Scientist: The target is a tetratricopeptide repeat protein from Cytophagales, possibly just one domain of it: MSNLSRIDLLKQFVKDEPDNPFNLYALALEYQNTDVGQAVRYFDQLLAQHPEYLPTYFHAAALQAELEAIEKAQVIYKAGIELATAQNDQHSLRELKNAYQNFLFENDLED

The starting nanobody, numbered sequentially like the target, is: EVQLVESGGGLVQAGGSLRLSCVASGITKLSANNAWYRQPPGNERDWVATILNTLPFYADSVKGRFTVSRDNAKNTLYLQMNSLEPEDTATYYCWDSANKIWGQGTLVTVSS

A model of the two together, with the target as the first chain:
Amino acid sequence: MSNLSRIDLLKQFVKDEPDNPFNLYALALEYQNTDVGQAVRYFDQLLAQHPEYLPTYFHAAALQAELEAIEKAQVIYKAGIELATAQNDQHSLRELKNAYQNFLFENDLED
Amino acid sequence: EVQLVESGGGLVQAGGSLRLSCVASGITKLSANNAWYRQPPGNERDWVATILNTLPFYADSVKGRFTVSRDNAKNTLYLQMNSLEPEDTATYYCWDSANKIWGQGTLVTVSS
Repeated sequence: MSNLSRIDLLKQFVKDEPDNPFNLYALALEYQNTDVGQAVRYFDQLLAQHPEYLPTYFHAAALQAELEAIEKAQVIYKAGIELATAQNDQHSLRELKNAYQNFLFENDLED
Repeated sequence: EVQLVESGGGLVQAGGSLRLSCVASGITKLSANNAWYRQPPGNERDWVATILNTLPFYADSVKGRFTVSRDNAKNTLYLQMNSLEPEDTATYYCWDSANKIWGQGTLVTVSS
């Protein structure tokens, strides 16, 4: 009930401010535990049309890894690390690098 | 100085094909995030396609007809456009997100 109500409000915010990536990001987060297909769709929209919105990368890559889309997850992690470096965002860079290393370990990958 | 130069535009009949190129100069390589946008005459610039490293994304209006790709050795972004429609008429621009630069554009005209 409250999750669906929050989703309805966020959808209205996206309609009112279609260029604001935060609203798309909030929708993706609301959906990731209840409707994975919708979460993927909003994360993909963020990656495609708001590639500079750094918060997307951690969550989008983690979701793809959970879904066994290993190649897609790896591409998103690496792109996020590159973006965090370019933005000089040391906190996000550390978090993304840590998540990426755990991802490589969990999937028996090397980089 | 970093520059992006589009080429490959022109006049084509509906149903035809064109391949656009975007060559980066003044840098060693394009960023991981590159995109194609288009501006129809008298309208706003619309997103067409993005490539995130090797992962492509497409606007619904071009899905299945257009293919974005990149050749890192040639430092070149491509847009293969098939089954062109008059609604595809626009100036096409490439975008490099890391350097935050646009190309000069290449005009595509699709006649019925």

Colleague: All the structures and binding effects here come from computation rather than measurement.

Scientist: The first step gives the binder valine in place of Asn33 in CDR1, with leucine for Thr54 and valine for Phe57 in CDR2. What happens?

Colleague: That is a large predicted loss, with no reliable bound arrangement. In the starting design, Asn33 hydrogen-bonds to target Tyr57, Phe57 rests against target Asp44, Leu47 and Ala48, and Thr54 grazes target Val75. Valine can neither make that bond nor span a ring's surface, so either substitution could be responsible.

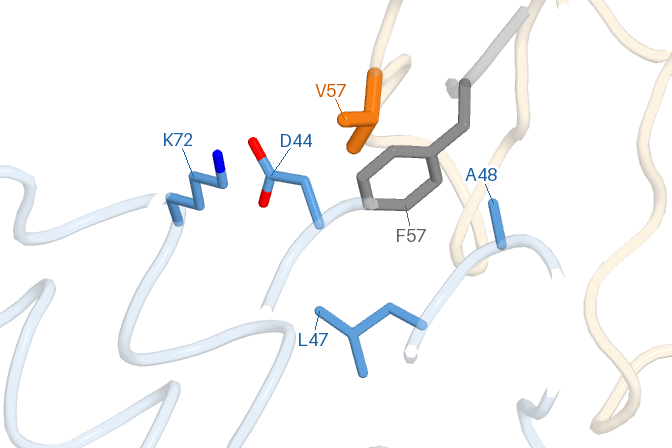
Valine replaces binder Phe57 near Asp44, Leu47 and Ala48, with the old side chain gray, the new one orange and target residues blue. The close-ups each come from a single predicted structure, whose polar contacts are dashed; the discussion ignores those that don't recur across predictions.

Scientist: Back on the starting design, what about aspartate in place of Thr50, methionine for Leu52 and alanine for Leu55?

Colleague: Predicted affinity is far lower, and the docking is uncertain. These CDR2 residues all touch the target: Thr50 bonds to Ala48's backbone, Leu52 meets Leu47, Tyr57 and Ala79, and Leu55 leans on Lys72. A charge beside that backbone may be costly, but the effects are inseparable.

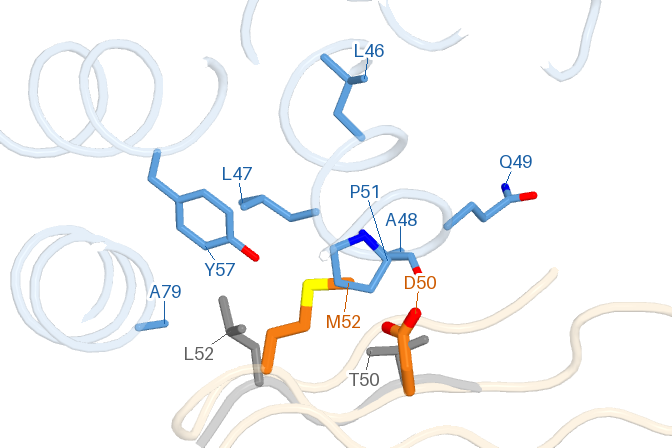
Binder Met52 and Asp50, overlaid on the earlier pose, near target Leu47, Ala48, Tyr57 and Ala79.

Scientist: And methionine in place of Phe57, alone?

Colleague: It is expected to reduce affinity. Methionine still reaches target Leu47 and Ala48 but loses Asp44, although binder Tyr37 gains a hydrogen bond to the backbone of target Gln49. A flexible chain probably covers this helix less well than a flat ring.

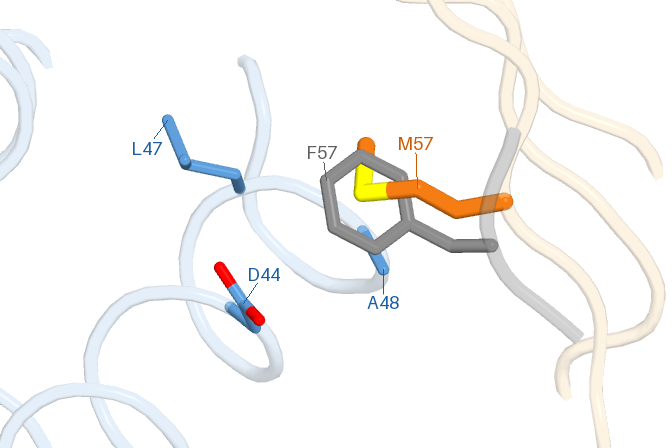
Methionine replaces binder Phe57 beside target Asp44, Leu47 and Ala48.

Scientist: What does leucine in place of Ala32 do in CDR1?

Colleague: It is expected to enhance affinity, and this design becomes the parent for further mutations. Alanine only brushes target Glu82, whereas leucine nestles against Lys78, Ala79 and Glu82, and its backbone hydrogen-bonds to Glu82. Even charged residues have nonpolar stems, which leucine plausibly covers. Binder Leu52 also trades target Tyr57 for Val75.

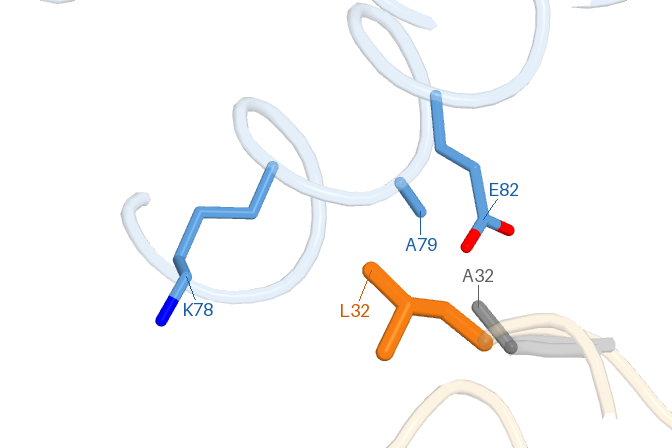
Leucine replaces binder Ala32 beside target Lys78, Ala79 and Glu82.

Scientist: Next come phenylalanine in place of Leu32, tyrosine for Leu55 and lysine for Ser97 in CDR3.

Colleague: Together they are predicted to be very damaging. On the target, Tyr55 adds contact with Val75 and Lys97 with Glu52, but Phe32 only skims Ala79 and Glu82, losing Lys78 and the backbone bond. The ring may fit poorly there, though it is not tested alone.

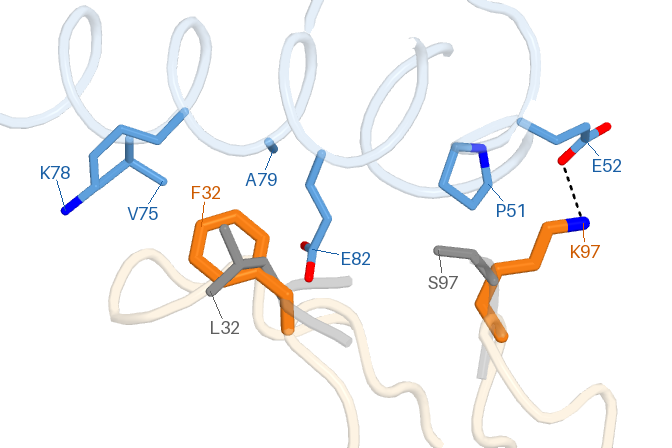
Binder Phe32 and Lys97 with target Pro51, Glu52, Lys78, Ala79 and Glu82.

Scientist: How does leucine in place of Thr54 fare by itself?

Colleague: It is predicted to be tolerated, without a gain, so the parent stays. Threonine's faint touch on target Val75 disappears, and leucine finds no lasting partner. Other contacts come and go, apparently cancelling out. This suggests Leu54 was not the main problem in the first step.

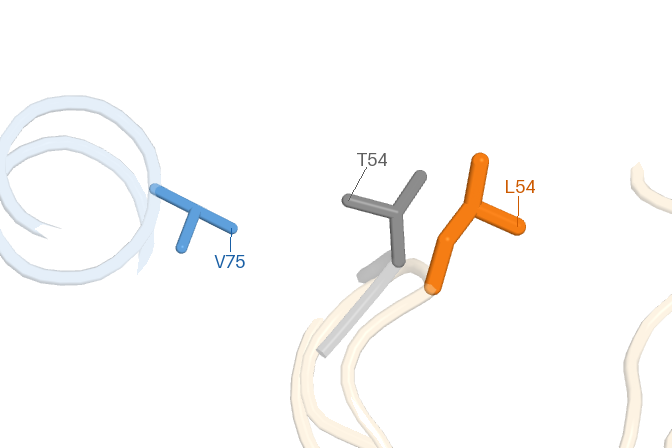
Leucine replaces binder Thr54 near target Val75.

Scientist: Suppose we put alanine in place of Phe57?

Colleague: Predicted affinity drops sharply. The ring's contacts with target Asp44, Leu47 and Ala48 shrink to a light touch on Ala48. A methyl group presumably leaves most of that surface uncovered.

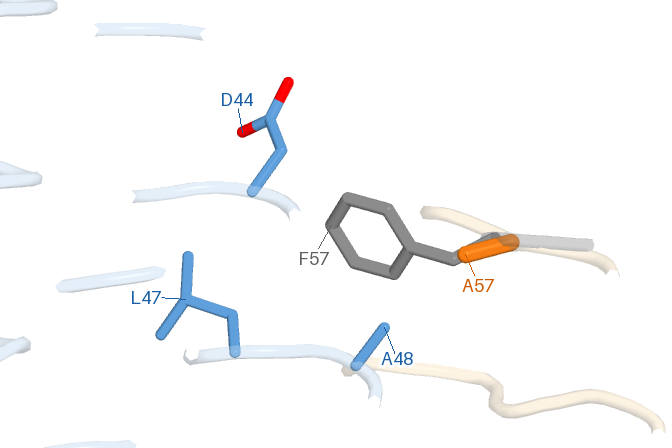
Alanine replaces binder Phe57 opposite target Asp44, Leu47 and Ala48.

Scientist: What about leucine in place of both Ser31 and Thr50, with glutamine for Leu52?

Colleague: The predicted loss is large, and no convincing complex emerges. In the parent, Ser31 hardly meets the target, but Thr50 bonds to Ala48's backbone and Leu52 sits among Leu47, Val75, Ile76 and Ala79. Removing a hydroxyl and putting an amide into a greasy patch could both hurt.

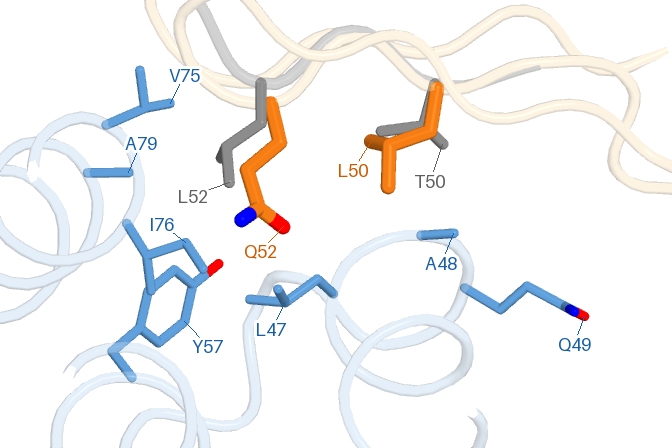
Binder Gln52 and Leu50, superimposed on the earlier pose, near target Leu47, Ala48, Val75 and Ile76.

Scientist: And glutamine in place of Phe57?

Colleague: This is expected to reduce affinity greatly. Glutamine touches target Asp44 and Ala48 and even hydrogen-bonds to Asp44's backbone, though it misses Leu47. Taken with methionine and alanine, this suggests that broad ring packing is worth more here than an extra bond.

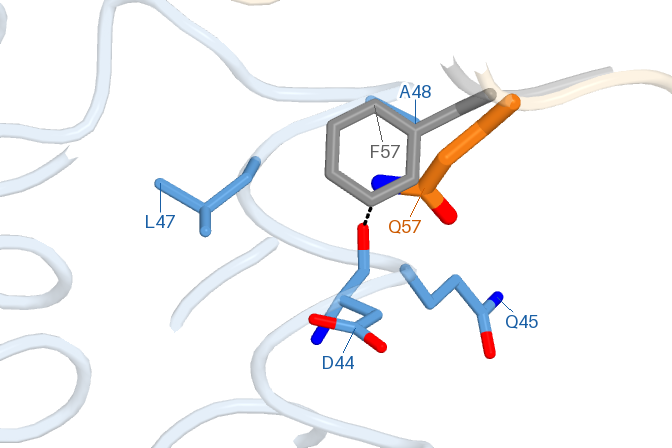
Glutamine replaces binder Phe57 near target Asp44, Gln45, Leu47 and Ala48.

Scientist: The next step has aspartate in place of Asn33, glycine for Leu52 and valine for Leu55.

Colleague: Predicted affinity falls a long way, and the binder's placement is unreliable. Glycine removes the side chain that fills the target's nonpolar patch, aspartate brings charge beside target Pro51 and Tyr57, and valine shortens the residue facing target Lys72. Any of these could contribute.

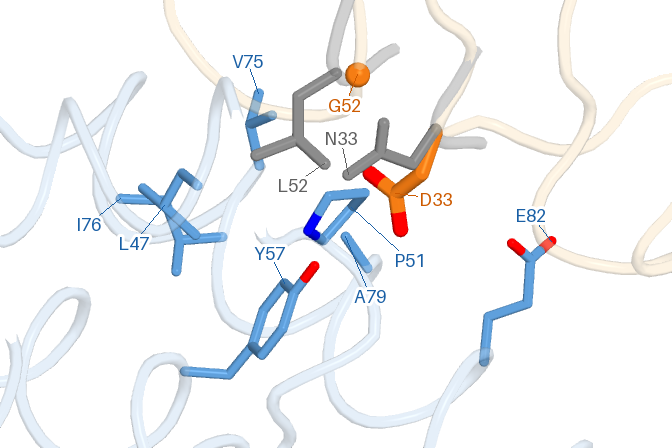
Binder Asp33 and Gly52, placed on the earlier pose, near target Leu47, Pro51, Tyr57 and Ala79.

Scientist: What happens with glycine in place of Asn53, in CDR2?

Colleague: That is a predicted gain, and the new parent carries it along with Leu32. Both asparagine and glycine merely graze target Val75. Binder Ala98 picks up target Glu82, but binder Leu52 loses Ile76 and Ala79, and Phe57 loses Leu47. The contacts don't explain the gain; perhaps glycine lets the loop turn more easily.

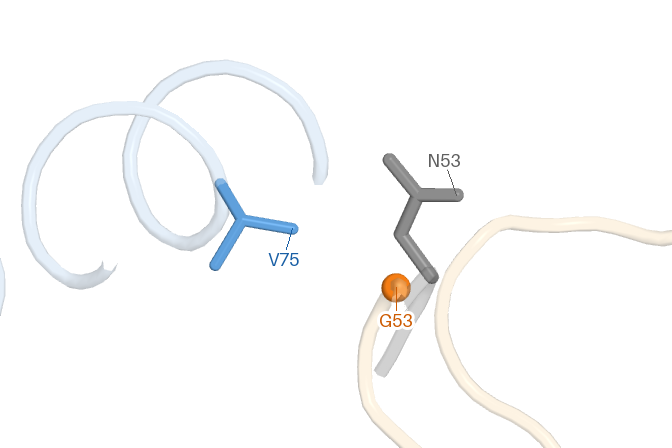
Glycine replaces binder Asn53 near target Val75.

Scientist: Now take arginine in place of Thr50, phenylalanine for Leu55 and tyrosine for Phe57.

Colleague: Predicted affinity is essentially unchanged, so these are not kept. Arg50 preserves the bond to target Ala48's backbone and reaches Pro51, while Phe55 spreads across target Glu71, Lys72 and Val75. The binder's new tyrosine retains the ring packing and hydrogen-bonds to target Asp44. Possibly offsetting this, binder Asn33 loses a bond the parent makes to target Leu47's backbone, and Ser97 leaves target Pro51.

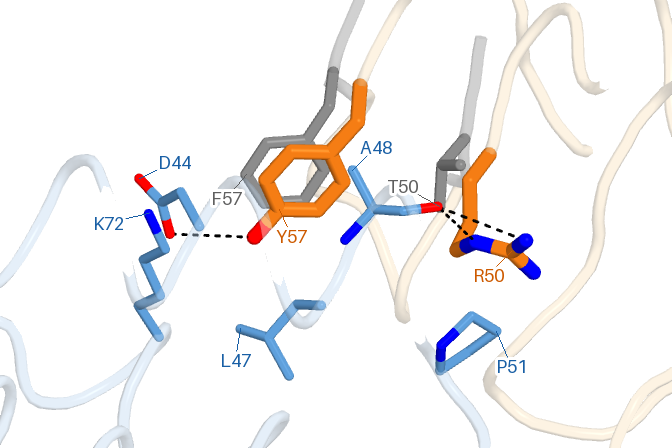
Binder Tyr57 and Arg50 with target Asp44, Leu47, Ala48 and Pro51.

Scientist: How about threonine in place of Ser31, glutamine for Leu52 and leucine for Phe57?

Colleague: The combination is predicted to be severely damaging, leaving no dependable pose. Ser31 is peripheral, so the likelier causes are a polar group where Leu52 meets target Leu47 and Val75, and removal of the ring over target Asp44 and Ala48.

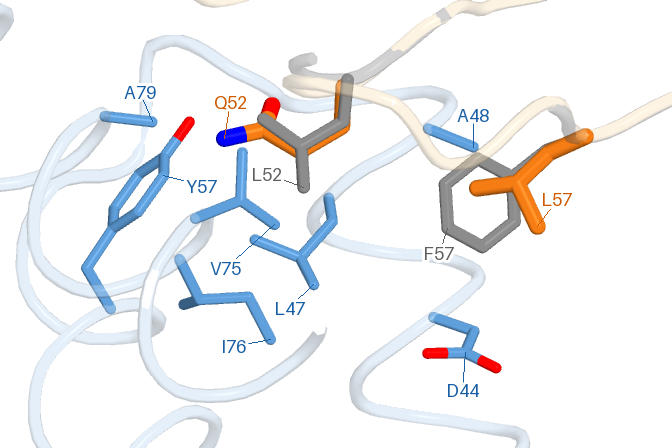
Binder Gln52 and Leu57, overlaid on the earlier pose, near target Asp44, Leu47, Ala48 and Val75.

Scientist: In CDR1, what of histidine in place of Ser31, threonine for Leu32 and lysine for Asn33?

Colleague: Expect much lower predicted affinity. Lys33 forms a salt bridge with target Glu82 and bonds to Ala79's backbone, but gives up asparagine's bonds to target Leu47 and Tyr57. Thr32 bonds to Glu82 while losing Lys78 and Ala79, and His31 makes no stable contact. The new polar links apparently cannot repay what is lost.

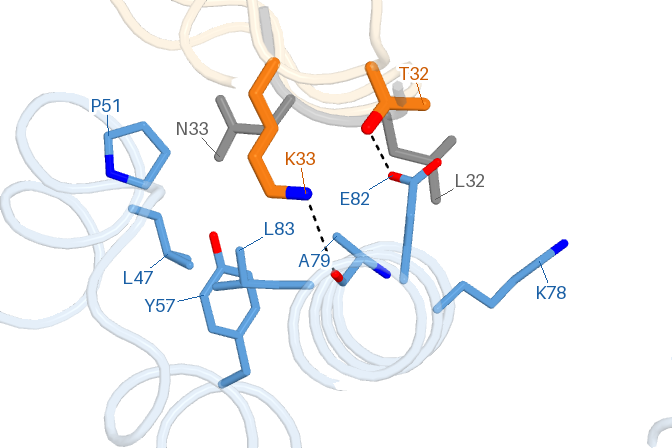
Binder Lys33 and Thr32 with target Pro51, Tyr57, Ala79 and Glu82.

Scientist: And glutamate in place of Leu52, proline for Gly53 and isoleucine for Leu55?

Colleague: Those bring a large predicted loss, with no trustworthy binding geometry. Glutamate would put a charge against target Leu47 and Val75, and proline could constrain a loop that favors glycine. Isoleucine, facing target Lys72, is chemically the mildest change, but the three cannot be separated.

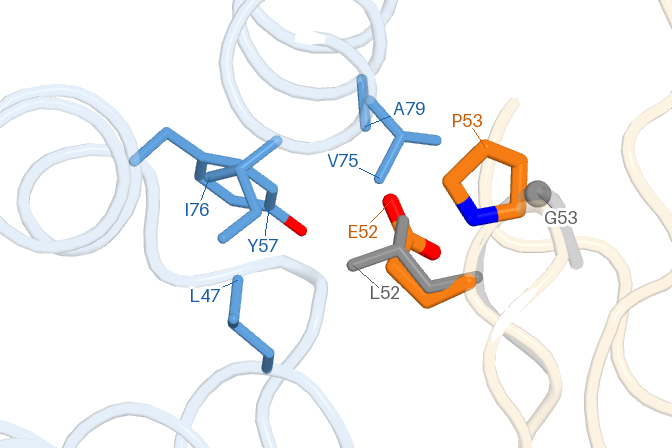
Binder Glu52 and Pro53, superimposed on the earlier pose, near target Leu47, Val75 and Ile76.

Scientist: What does serine in place of Lys29 do in CDR1?

Colleague: It is expected to reduce affinity, although neither residue holds a steady contact with the target. Elsewhere contacts shift both ways, and binder Asn33 loses its bond to target Leu47's backbone. The effect may be indirect, through loop shape or attraction to this acidic target.

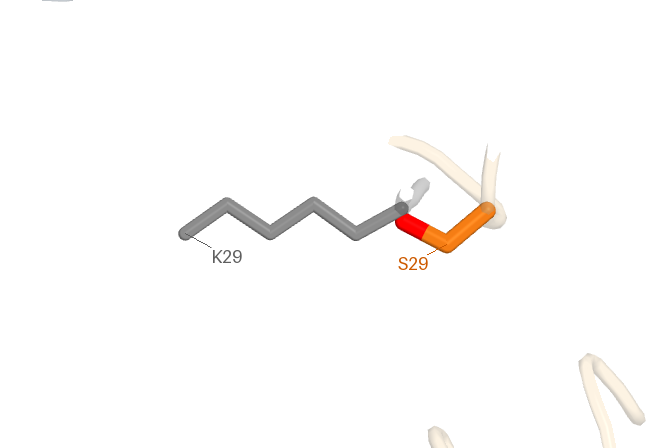
Serine replaces binder Lys29, with no target residue close enough to show.

Scientist: Next are leucine in place of Asn34 in CDR1, isoleucine for Leu55 and alanine for Ser97.

Colleague: These are predicted to be advantageous, and all three join the parent. Ile55 keeps the contact with target Lys72, Ala97 keeps target Pro51, and position 34 stays off the interface. Binder Ala98 newly reaches target Leu83. CDR3 may settle more snugly, but no single mutation can take the credit.

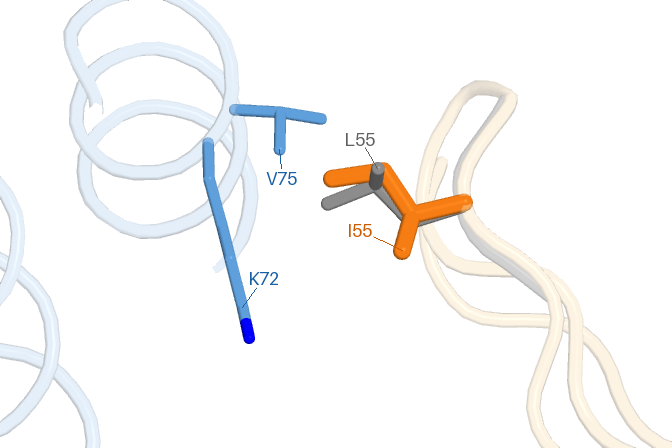
Isoleucine replaces binder Leu55 near target Lys72 and Val75.

Scientist: What about isoleucine in place of Leu32, valine for Thr54 and leucine for Ile55?

Colleague: The predicted effect is neutral, and the parent stands. Ile32 reproduces leucine's packing on target Lys78, Ala79 and Glu82, including the backbone bond. Leu55 still meets target Lys72, and position 54 has no steady partner either way. Such similar side chains seem interchangeable here.

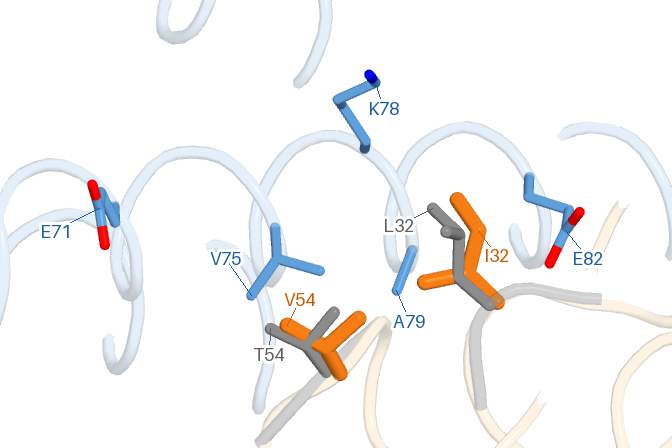
Binder Ile32 and Val54 with target Val75, Lys78, Ala79 and Glu82.

Scientist: Which design is best overall?

Colleague: The one carrying Leu32, Leu34, Gly53, Ile55 and Ala97, with a confidently modelled interface and far higher predicted affinity than the start: EVQLVESGGGLVQAGGSLRLSCVASGITKLSLNLAWYRQPPGNERDWVATILGTIPFYADSVKGRFTVSRDNAKNTLYLQMNSLEPEDTATYYCWDAANKIWGQGTLVTVSS

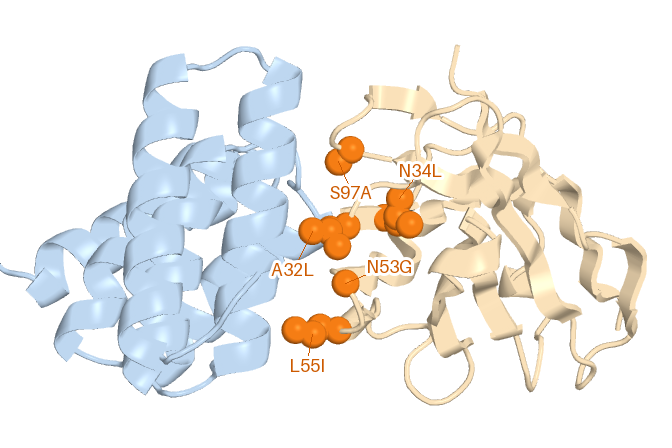
The final complex, with the target pale blue, the binder pale orange and side chains that differ from the start as orange spheres.

Scientist: So what does this target want from a binder?

Colleague: The predictions favor nonpolar packing on its helices, supported by a few hydrogen bonds. Binder position 32 suits leucine or isoleucine against target Lys78, Ala79 and Glu82. Position 57 suits an aromatic ring over target Asp44 and Ala48. Binder Asn33 bonds to target Tyr57 and Leu47's backbone, while framework Trp47 and Thr50 both bond to target Ala48's backbone.

They also favor glycine at binder position 53, lysine over serine at 29, and leucine or isoleucine at 55 against target Lys72. In CDR3, two alanines cover target Pro51, Glu82 and Leu83. Leu52, beside target Val75, looks worth keeping: every design replacing it loses a credible pose, though always with other mutations present.

The predictions argue against small, flexible or polar replacements for binder Phe57 that lack a ring, and, less certainly, against replacing Asn33 or trading nonpolar packing for new polar bonds.